The surface this nanobody covered lay along the C-terminal helix of the target and spread onto neighbouring loops, mixing hydrophobic side chains with glutamates and lysines. The target was an aminotransferase class III-fold pyridoxal phosphate-dependent enzyme from Paenibacillus, or possibly one domain of it. Every structure and binding outcome here was computed, and none was measured.

Target: MTNSIWSEEILKQYPNIDIRGIGLIWGLDFSKFEPDIAAEVQKACYERGLIVERVGRHDSVVKVMPPLNISNHNLRRGIDILRESIASVLTLQEEKVVQKI

Starting nanobody: QVQLQESGGGLVQAGGSLRLSCAASGRIPASRVMGWFRQAPGTEREFVAAIGAFRGRTYYADSVKGRFTISIDKAKNTVYLQMNSLKPEDTAVYYCAAFERLYSDTFSTYWGQGTQVTVSS

Backbone model:
């Protein structure tokens, strides 16, 4: 479930995010994005009630470690928050640049 | 940081077409906005077109809509400006631009050296 959901929910929409995982532990690698994108995603997740960590070189990897006994409902909710957070950050950055042109 | 090299400028008759290329020195980040600006003698540099790398959304100055098309080839780290139905008032030095985020509300702009486009009547 988790592997298929991450691939379908995130990779189709954001193919430049490198997604790696084993079991329920997943890393979303934003190193191909501008600096601070991973930090902004973490902040947006926090604002929506999802706590994630950042790891890796330059803290560019968002790490997701759900509890092993997580319900499918709560796992889906977490994935939805993460997807919405990523979309929000990337849309806002583009809009800010375009406004200043 | 990023270095930008324009090419494809030249002399063309009114009604003609040119394709400008902008090669970036490294991988274009997926969140990057890239653009084209132009400057004619005695004027300020003006916006022509922009593209967001993350989803390919394009933006155009009113003066070029329907005539110019911006695109990006991520595999080649290259941005293009296809210019059709050229007019003498399109004559300018064309600059490639990359917009790098410094802070949440501030951006720095990196410019190429420019390529001359001259449209004769």
């Amino acid at each position: 479930m988790t592997n298929s959901i991450w691939s379908e929910e995130i990779l189709k929409q954001y193919p430049n995010i490198d997604i790696r995982g084993i079991g329920l532990i997943w890393g979303l690698d934003f190193s191909k994005f501008e600096p601070d994108i991973a930090a902004e995603v973490q902040k947006a997740c926090y604002e929506r009630g999802l706590i994630v960590e950042r790891v890796g070189r330059h803290d560019s990897v968002v790490k997701v470690m759900p509890p092993l006994n997580i319900s499918n409902h709560n796992l889906r909710r977490g994935i939805d928050i993460l997807r919405e957070s990523i979309a929000s950050v990337l849309t806002l950055q583009e809009e800010k640049v375009v406004q200043k042109i | 940081q990023v270095q930008l090299q324009e090419s494809g400028g030249g002399l063309v008759q009114a009604g003609g077409s040119l394709r400008l290329s902008c090669a970036a020195s490294g991988r274009i980040p997926a969140s990057r906005v890239m653009g084209w600006f132009r400057q004619a003698p005695g004027t300020e540099r003006e916006f022509v077109a922009a593209i967001g790398a993350f989803r390919g959304r394009t933006y155009y100055a009113d003066s070029v809509k329907g005539r110019f098309t911006i695109s990006i080839d991520k595999a080649k780290n290259t941005v293009y400006l296809q210019m059709n139905s050229l007019k003498p008032e399109d004559t300018a030095v064309y600059y490639c631009a990359a917009f790098e985020r410094l802070y949440s509300d501030t951006f720095s702009t990196y410019w190429g050296q420019g390529t001359q486009v001259t449209v004769s009547s």

Numbering ran sequentially along each chain, without an antibody scheme. Each mutant was built on the template, the best design up to that point, which was initially the starting nanobody.

After S31M+R55T, predicted affinity stayed about level with that of the template, which was retained. In CDR1, Ser31 had hydrogen-bonded to the backbone of target Glu34 and touched target Ile37, while Arg55 in CDR2 had formed a salt bridge with target Glu94. The swaps removed the serine hydroxyl and the positive charge, but the mutant could not be placed reliably, so the lack of a penalty went unexplained.

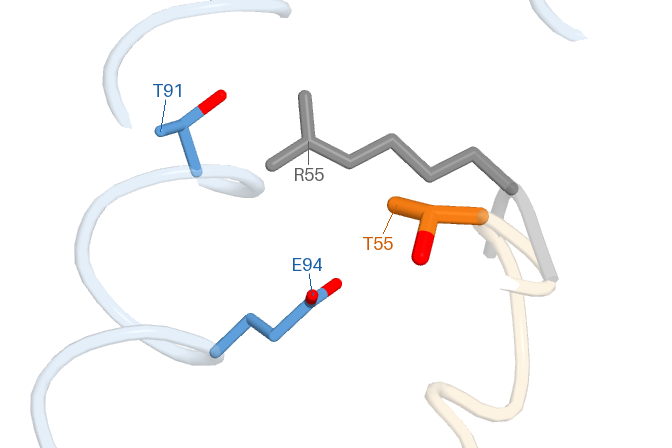
R55T laid onto the template's pose, with the old side chain gray, the new one orange, and target Thr91 and Glu94 blue. The close-ups each come from a single predicted structure, whose polar contacts are dashed; the discussion ignores those that don't recur across predictions.

Swapped into the template, P29A+S104A+D105N impaired predicted binding. Pro29 in CDR1 had rested against target Phe33 and Glu34. In CDR3, Ser104 had grazed target Lys96, and Asp105 had paired with that lysine and made a backbone hydrogen bond to target Lys100. No dependable pose emerged, though a looser CDR1 or the neutralized salt bridge could have been responsible.

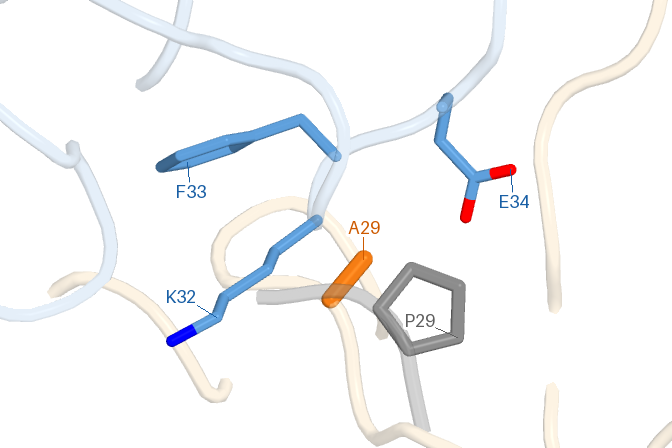
P29A beside target Lys32, Phe33 and Glu34.

For F54Y+Y59R, computed binding moved in neither direction, and the template stood. Binder Phe54 had lain against target Tyr14 and Leu90; in a shifted pose, the tyrosine met target Tyr14, Thr91 and Glu94. Binder Tyr59 had hydrogen-bonded to target Glu94, whereas the arginine reached the backbone of target Val98 and Ile101. New CDR2 backbone bonds to Glu94 may have offset the contacts that CDR1 lost.

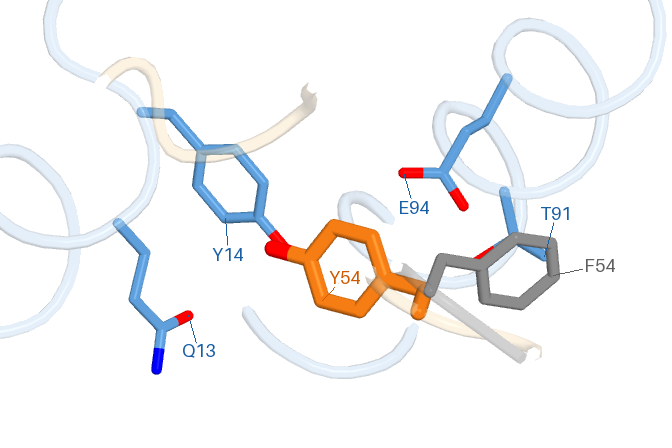
F54Y near target Tyr14, Thr91 and Glu94, with the old binder laid onto the new pose.

Following P29H+A30T+F54L, predicted affinity fell below the template's. Binder Pro29 and Ala30 had both leaned on target Phe33, with Ala30 also touching target Asn16 and bonding backbone to backbone with target Lys32. Larger side chains may have crowded that close approach, or leucine may have fitted poorly beside target Tyr14. The modelled complex was too uncertain to tell.

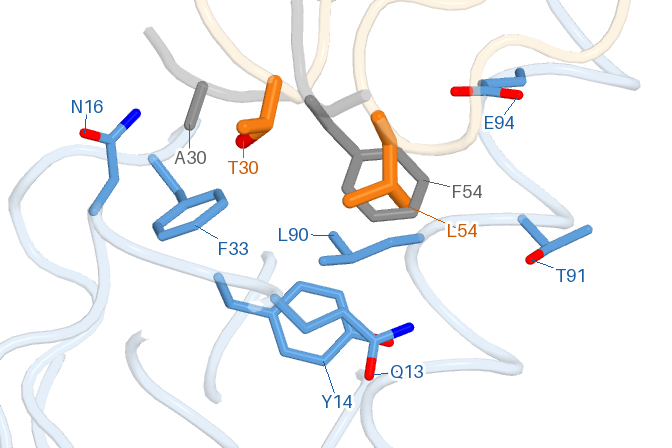
F54L and A30T among target Tyr14, Asn16, Phe33 and Leu90.

Introducing F99G+F107N weakened modelled binding. Both CDR3 rings had covered the end of the target helix, Phe99 on its Val97 and Ile101, and Phe107 on its Lys96, Val97 and Lys100. The mutant found no convincing placement, plausibly because glycine and asparagine offered so little nonpolar surface.

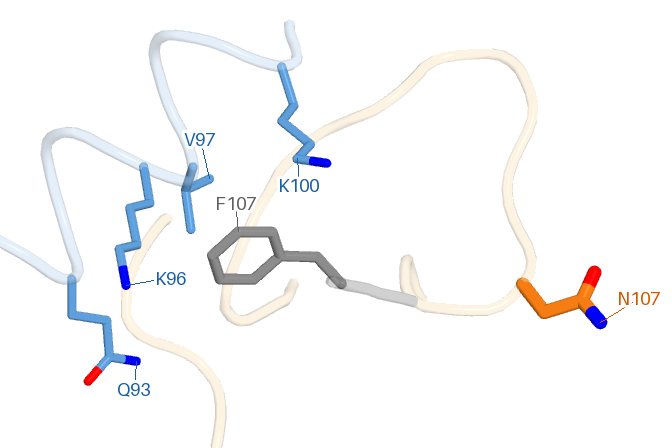
F107N laid onto the template's pose, near target Lys96, Val97 and Lys100.

With R57K+F99L, the direction of predicted binding was downward. Binder Arg57 had only brushed target Glu94, and lysine kept its charge. Suspicion therefore fell more on replacing the flat Phe99 ring with a branched chain against target Val97 and Ile101, although the swaps were not separated and the new contacts were unresolved.

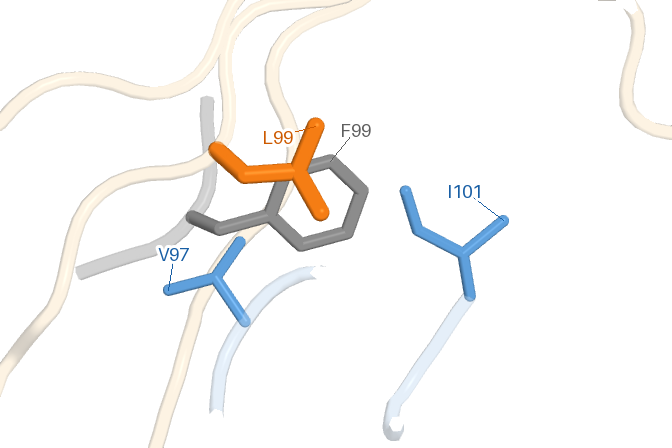
F99L beside target Val97 and Ile101.

Expected affinity after P29A+F99W was lower than the template's. Tryptophan kept an aromatic ring at binder position 99 but may have been too bulky for the spot beside target Val97 and Ile101. Alanine also removed the proline that had lain on target Phe33 and Glu34, and without a trustworthy pose either explanation remained open.

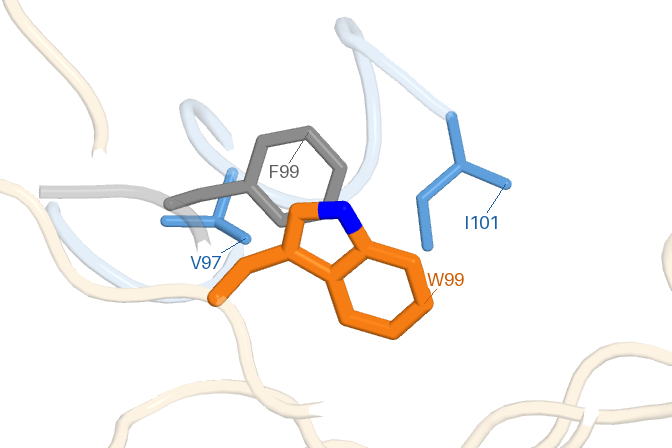
F99W beside target Val97 and Ile101.

Placed in the template, G52H+F99Y reduced computed binding. Binder Gly52 had been just within reach of target Glu94, and histidine added bulk where there had been no side chain. Tyrosine added a hydroxyl to a ring whose target partners, Val97 and Ile101, were nonpolar. Either could have hurt, but the mutant's position on the target was poorly defined.

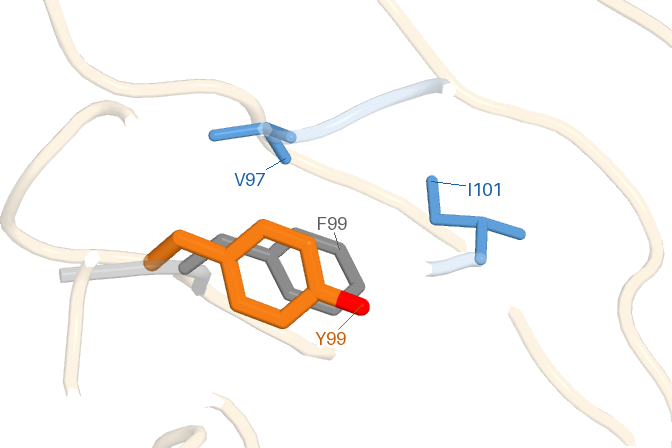
F99Y laid onto the template's pose, near target Val97 and Ile101.

For F54Y+R55K, the binding prediction pointed downward. Lysine could in principle have kept the salt bridge from binder Arg55 to target Glu94, though without arginine's broad hydrogen-bonding head. Tyrosine brought polarity to a ring that had faced target Tyr14 and Leu90. No reliable geometry showed which mattered, and F54Y had been tolerated alongside Y59R.

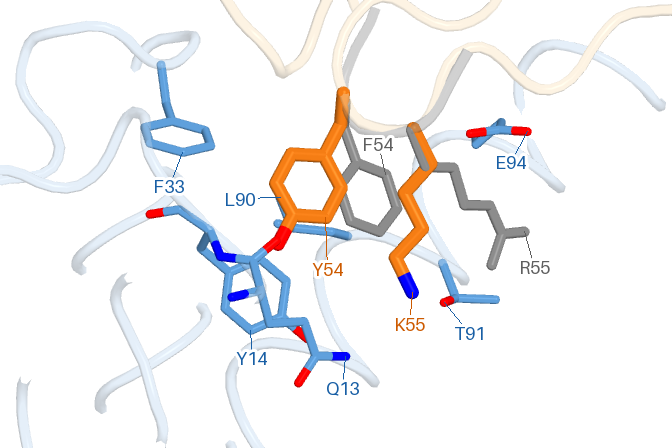
F54Y and R55K laid onto the template's pose, near target Tyr14, Leu90 and Glu94.

After F54I+E100Y, predicted affinity rose, and this mutant became the template. Binder Ile54 kept the contact with target Tyr14 and traded target Leu90 for Phe33. Binder Glu100 had sat at the fringe of target Glu34, and the tyrosine lightly touched both that residue and target Val97. Isoleucine may have fitted the aromatic patch better, or removing an acid may have eased repulsion from Glu34. The gain came even though binder Arg32 lost its salt bridge to that glutamate.

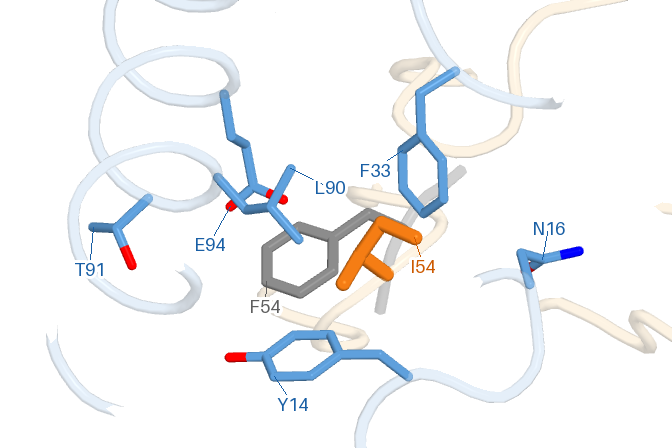
F54I among target Tyr14, Phe33 and Leu90.

Swapped into that template, S31N+R55T+F107Y boosted predicted binding, and all three were carried forward. Binder Ser31 had touched target Phe33 and hydrogen-bonded to the side chain of target Glu34. Asn31 kept both interactions, added a bond to the Glu34 backbone and reached target Leu90, as suited a longer side chain with an amide tip.

Binder Thr55 replaced the salt bridge to target Glu94 with a hydrogen bond and close packing, while binder Tyr107 stayed on target Val97 and Lys100 but left Lys96. Elsewhere, binder Arg57 and Arg101 gained salt bridges to target Glu95 and Glu34, respectively. The richer polar network probably helped, though no single swap could be credited.

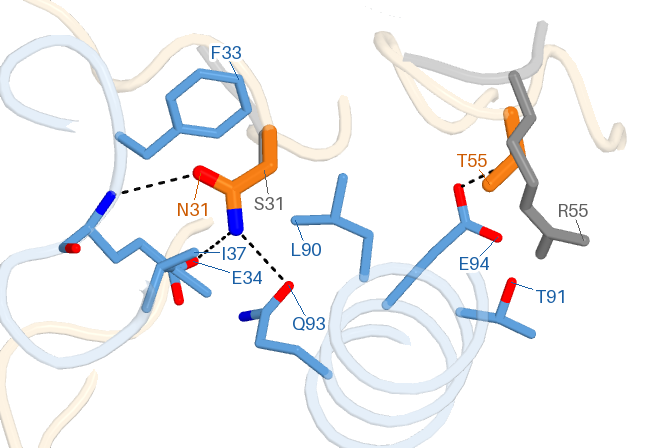
S31N and R55T with target Phe33, Glu34, Leu90 and Glu94.

With N31E+V33Y, modelled binding went steeply downward. Glutamate could not donate the hydrogen bonds that binder Asn31 had made, and it brought a negative charge toward target Glu34. Binder Val33 had nestled against target Val97 and Val98, where tyrosine may have been too large. Both readings were inferences, since no credible complex was obtained.

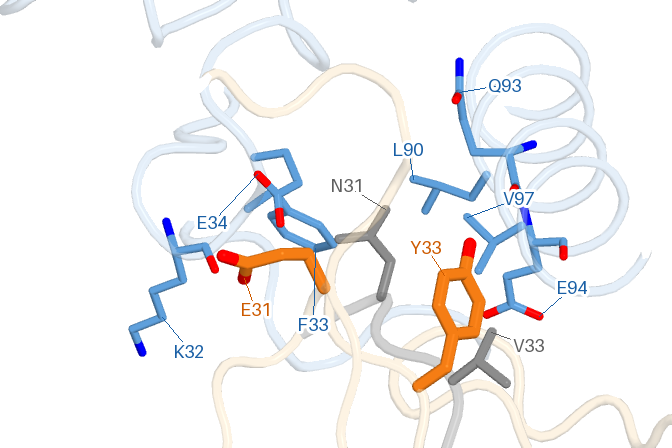
N31E and V33Y near target Phe33, Glu34, Glu94 and Val97.

Following N31F+G52A+Y103D, predicted affinity dropped far below the template's. Phenylalanine removed the amide that had bonded to target Glu34, and alanine added a methyl near target Glu94. Binder Tyr103 had lain on target Pro35, so aspartate gave up that ring and put an acid near an acidic stretch of the target. The pose was too doubtful to apportion the damage.

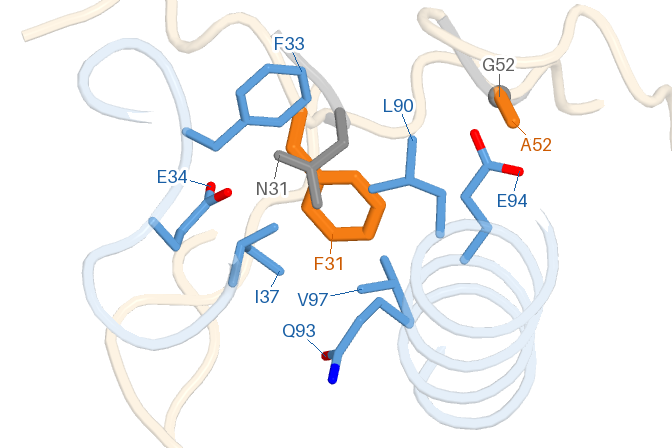
N31F and G52A near target Phe33, Glu34, Leu90 and Glu94.

Introducing L102A+T109D strengthened computed binding, and the mutant took over as template. Binder Leu102 had only skimmed target Pro35, as did the alanine, and neither threonine nor aspartate at binder position 109 held a steady contact. Binder Arg101 gained packing against target Glu34. CDR3 may have settled differently, but the direct contacts did not explain the improvement.

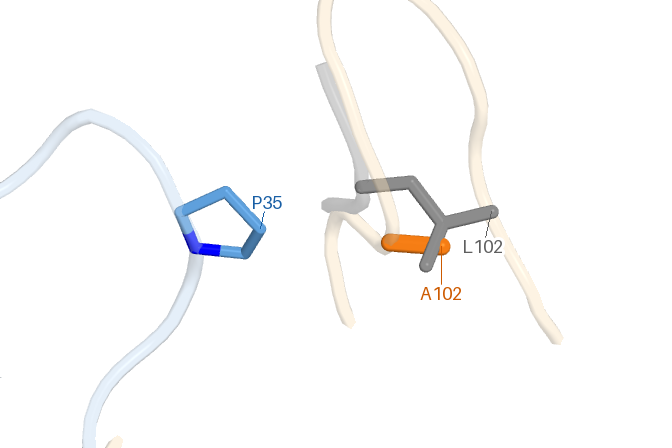
L102A beside target Pro35.

For R57K+F99I+Y100G, the direction of predicted binding was sharply downward. Binder Lys57 failed to keep arginine's salt bridge to target Glu95, and Gly100 barely reached target Glu34, against which the tyrosine had by then packed. Binder Ile99 still touched target Ile101 and added Val97, so the losses seemed to lie elsewhere. Binder Asn31 also gave up its bond to the Glu34 side chain and Ile54 left target Tyr14, suggesting a disturbance that spread across the loops.

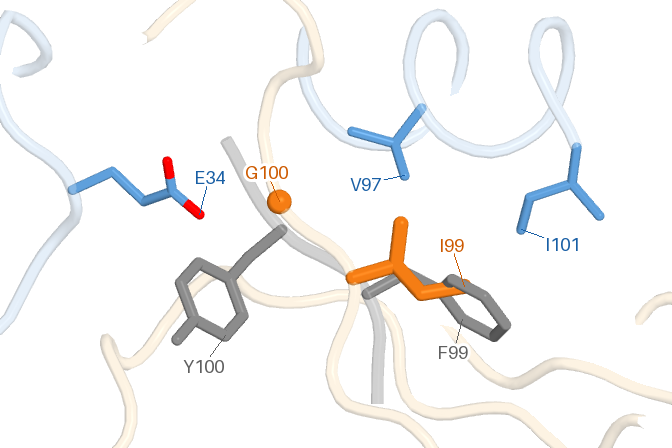
F99I and Y100G with target Glu34, Val97 and Ile101.

Expected affinity after N31T+R57K+S104G was much lower than the template's. Binder Thr31 touched target Phe33 and Gln93 but made none of asparagine's hydrogen bonds to target Glu34. Binder Lys57 again lost target Glu95, and glycine removed the bond from binder Ser104 to target Asp36. Each CDR thus gave up a polar link to an acidic residue, which new packing elsewhere apparently could not repay.

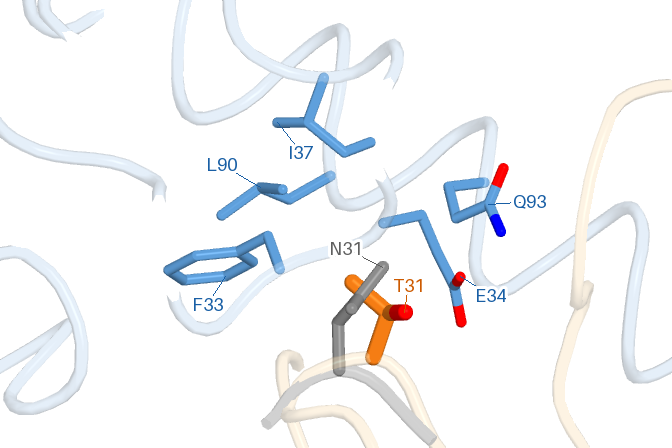
N31T among target Phe33, Glu34, Leu90 and Gln93.

Placed in the template, N31S+Y103S+S104G severely impaired predicted binding. Binder Ser31 kept a bond to the side chain of target Glu34 but lost the backbone bond and the packing on target Phe33 and Leu90. Binder Ser103 no longer covered target Pro35, although Gly104 still reached target Asp36 through its backbone. Binder Arg101 lost its backbone bond to Glu34 and came near the like charge of target Lys96. Together, the smaller side chains probably left this target loop poorly held.

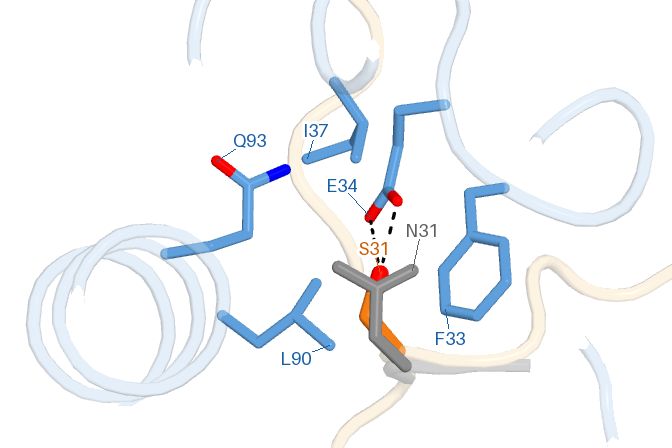
N31S among target Phe33, Glu34 and Leu90.

The best design overall was the template produced by L102A+T109D. Relative to the start it carried S31N+F54I+R55T+E100Y+L102A+F107Y+T109D, and its predicted binding was far better, although the modelled interface was only moderately certain.

Final nanobody: QVQLQESGGGLVQAGGSLRLSCAASGRIPANRVMGWFRQAPGTEREFVAAIGAITGRTYYADSVKGRFTISIDKAKNTVYLQMNSLKPEDTAVYYCAAFYRAYSDTYSDYWGQGTQVTVSS

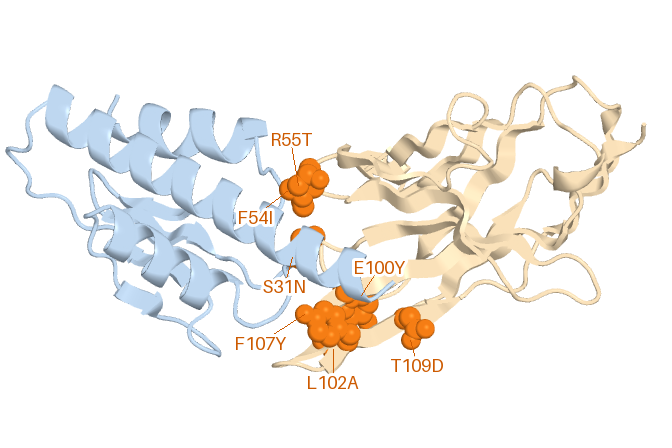
The whole final complex, with the target pale blue, the binder pale orange and the side chains that differed from the start as orange spheres.

The predictions favored a binder that met the target's acids with hydrogen-bond donors and arginines. Around target Glu34, that meant an amide at binder position 31 and Arg101, which also paired with target Glu40. Binder Tyr100 and Tyr103 covered target Glu34 and Pro35, and the Ser104 hydroxyl engaged target Asp36. Along the helix, the hydroxyls of binder Thr55 and Tyr59 held target Glu94, while Arg57 reached target Glu95 as lysine did not.

They also favored closely fitted hydrophobic cover: binder Pro29, Ala30 and Ile54 around target Phe33, a compact binder Val33 on target Val97 and Val98, binder Tyr107 over target Val97 and Lys100, and binder Phe99 with framework Phe37 and Phe47 around target Ile101.

Because swaps always came in groups, the warnings for single positions remained inferences. With that reservation, the predictions argued against replacing binder Pro29, Asn31 or Phe99, adding bulk at binder positions 33 or 52, stripping side chains from the CDR3 residues that held the target, and bringing negative charge toward the target's Glu34 loop.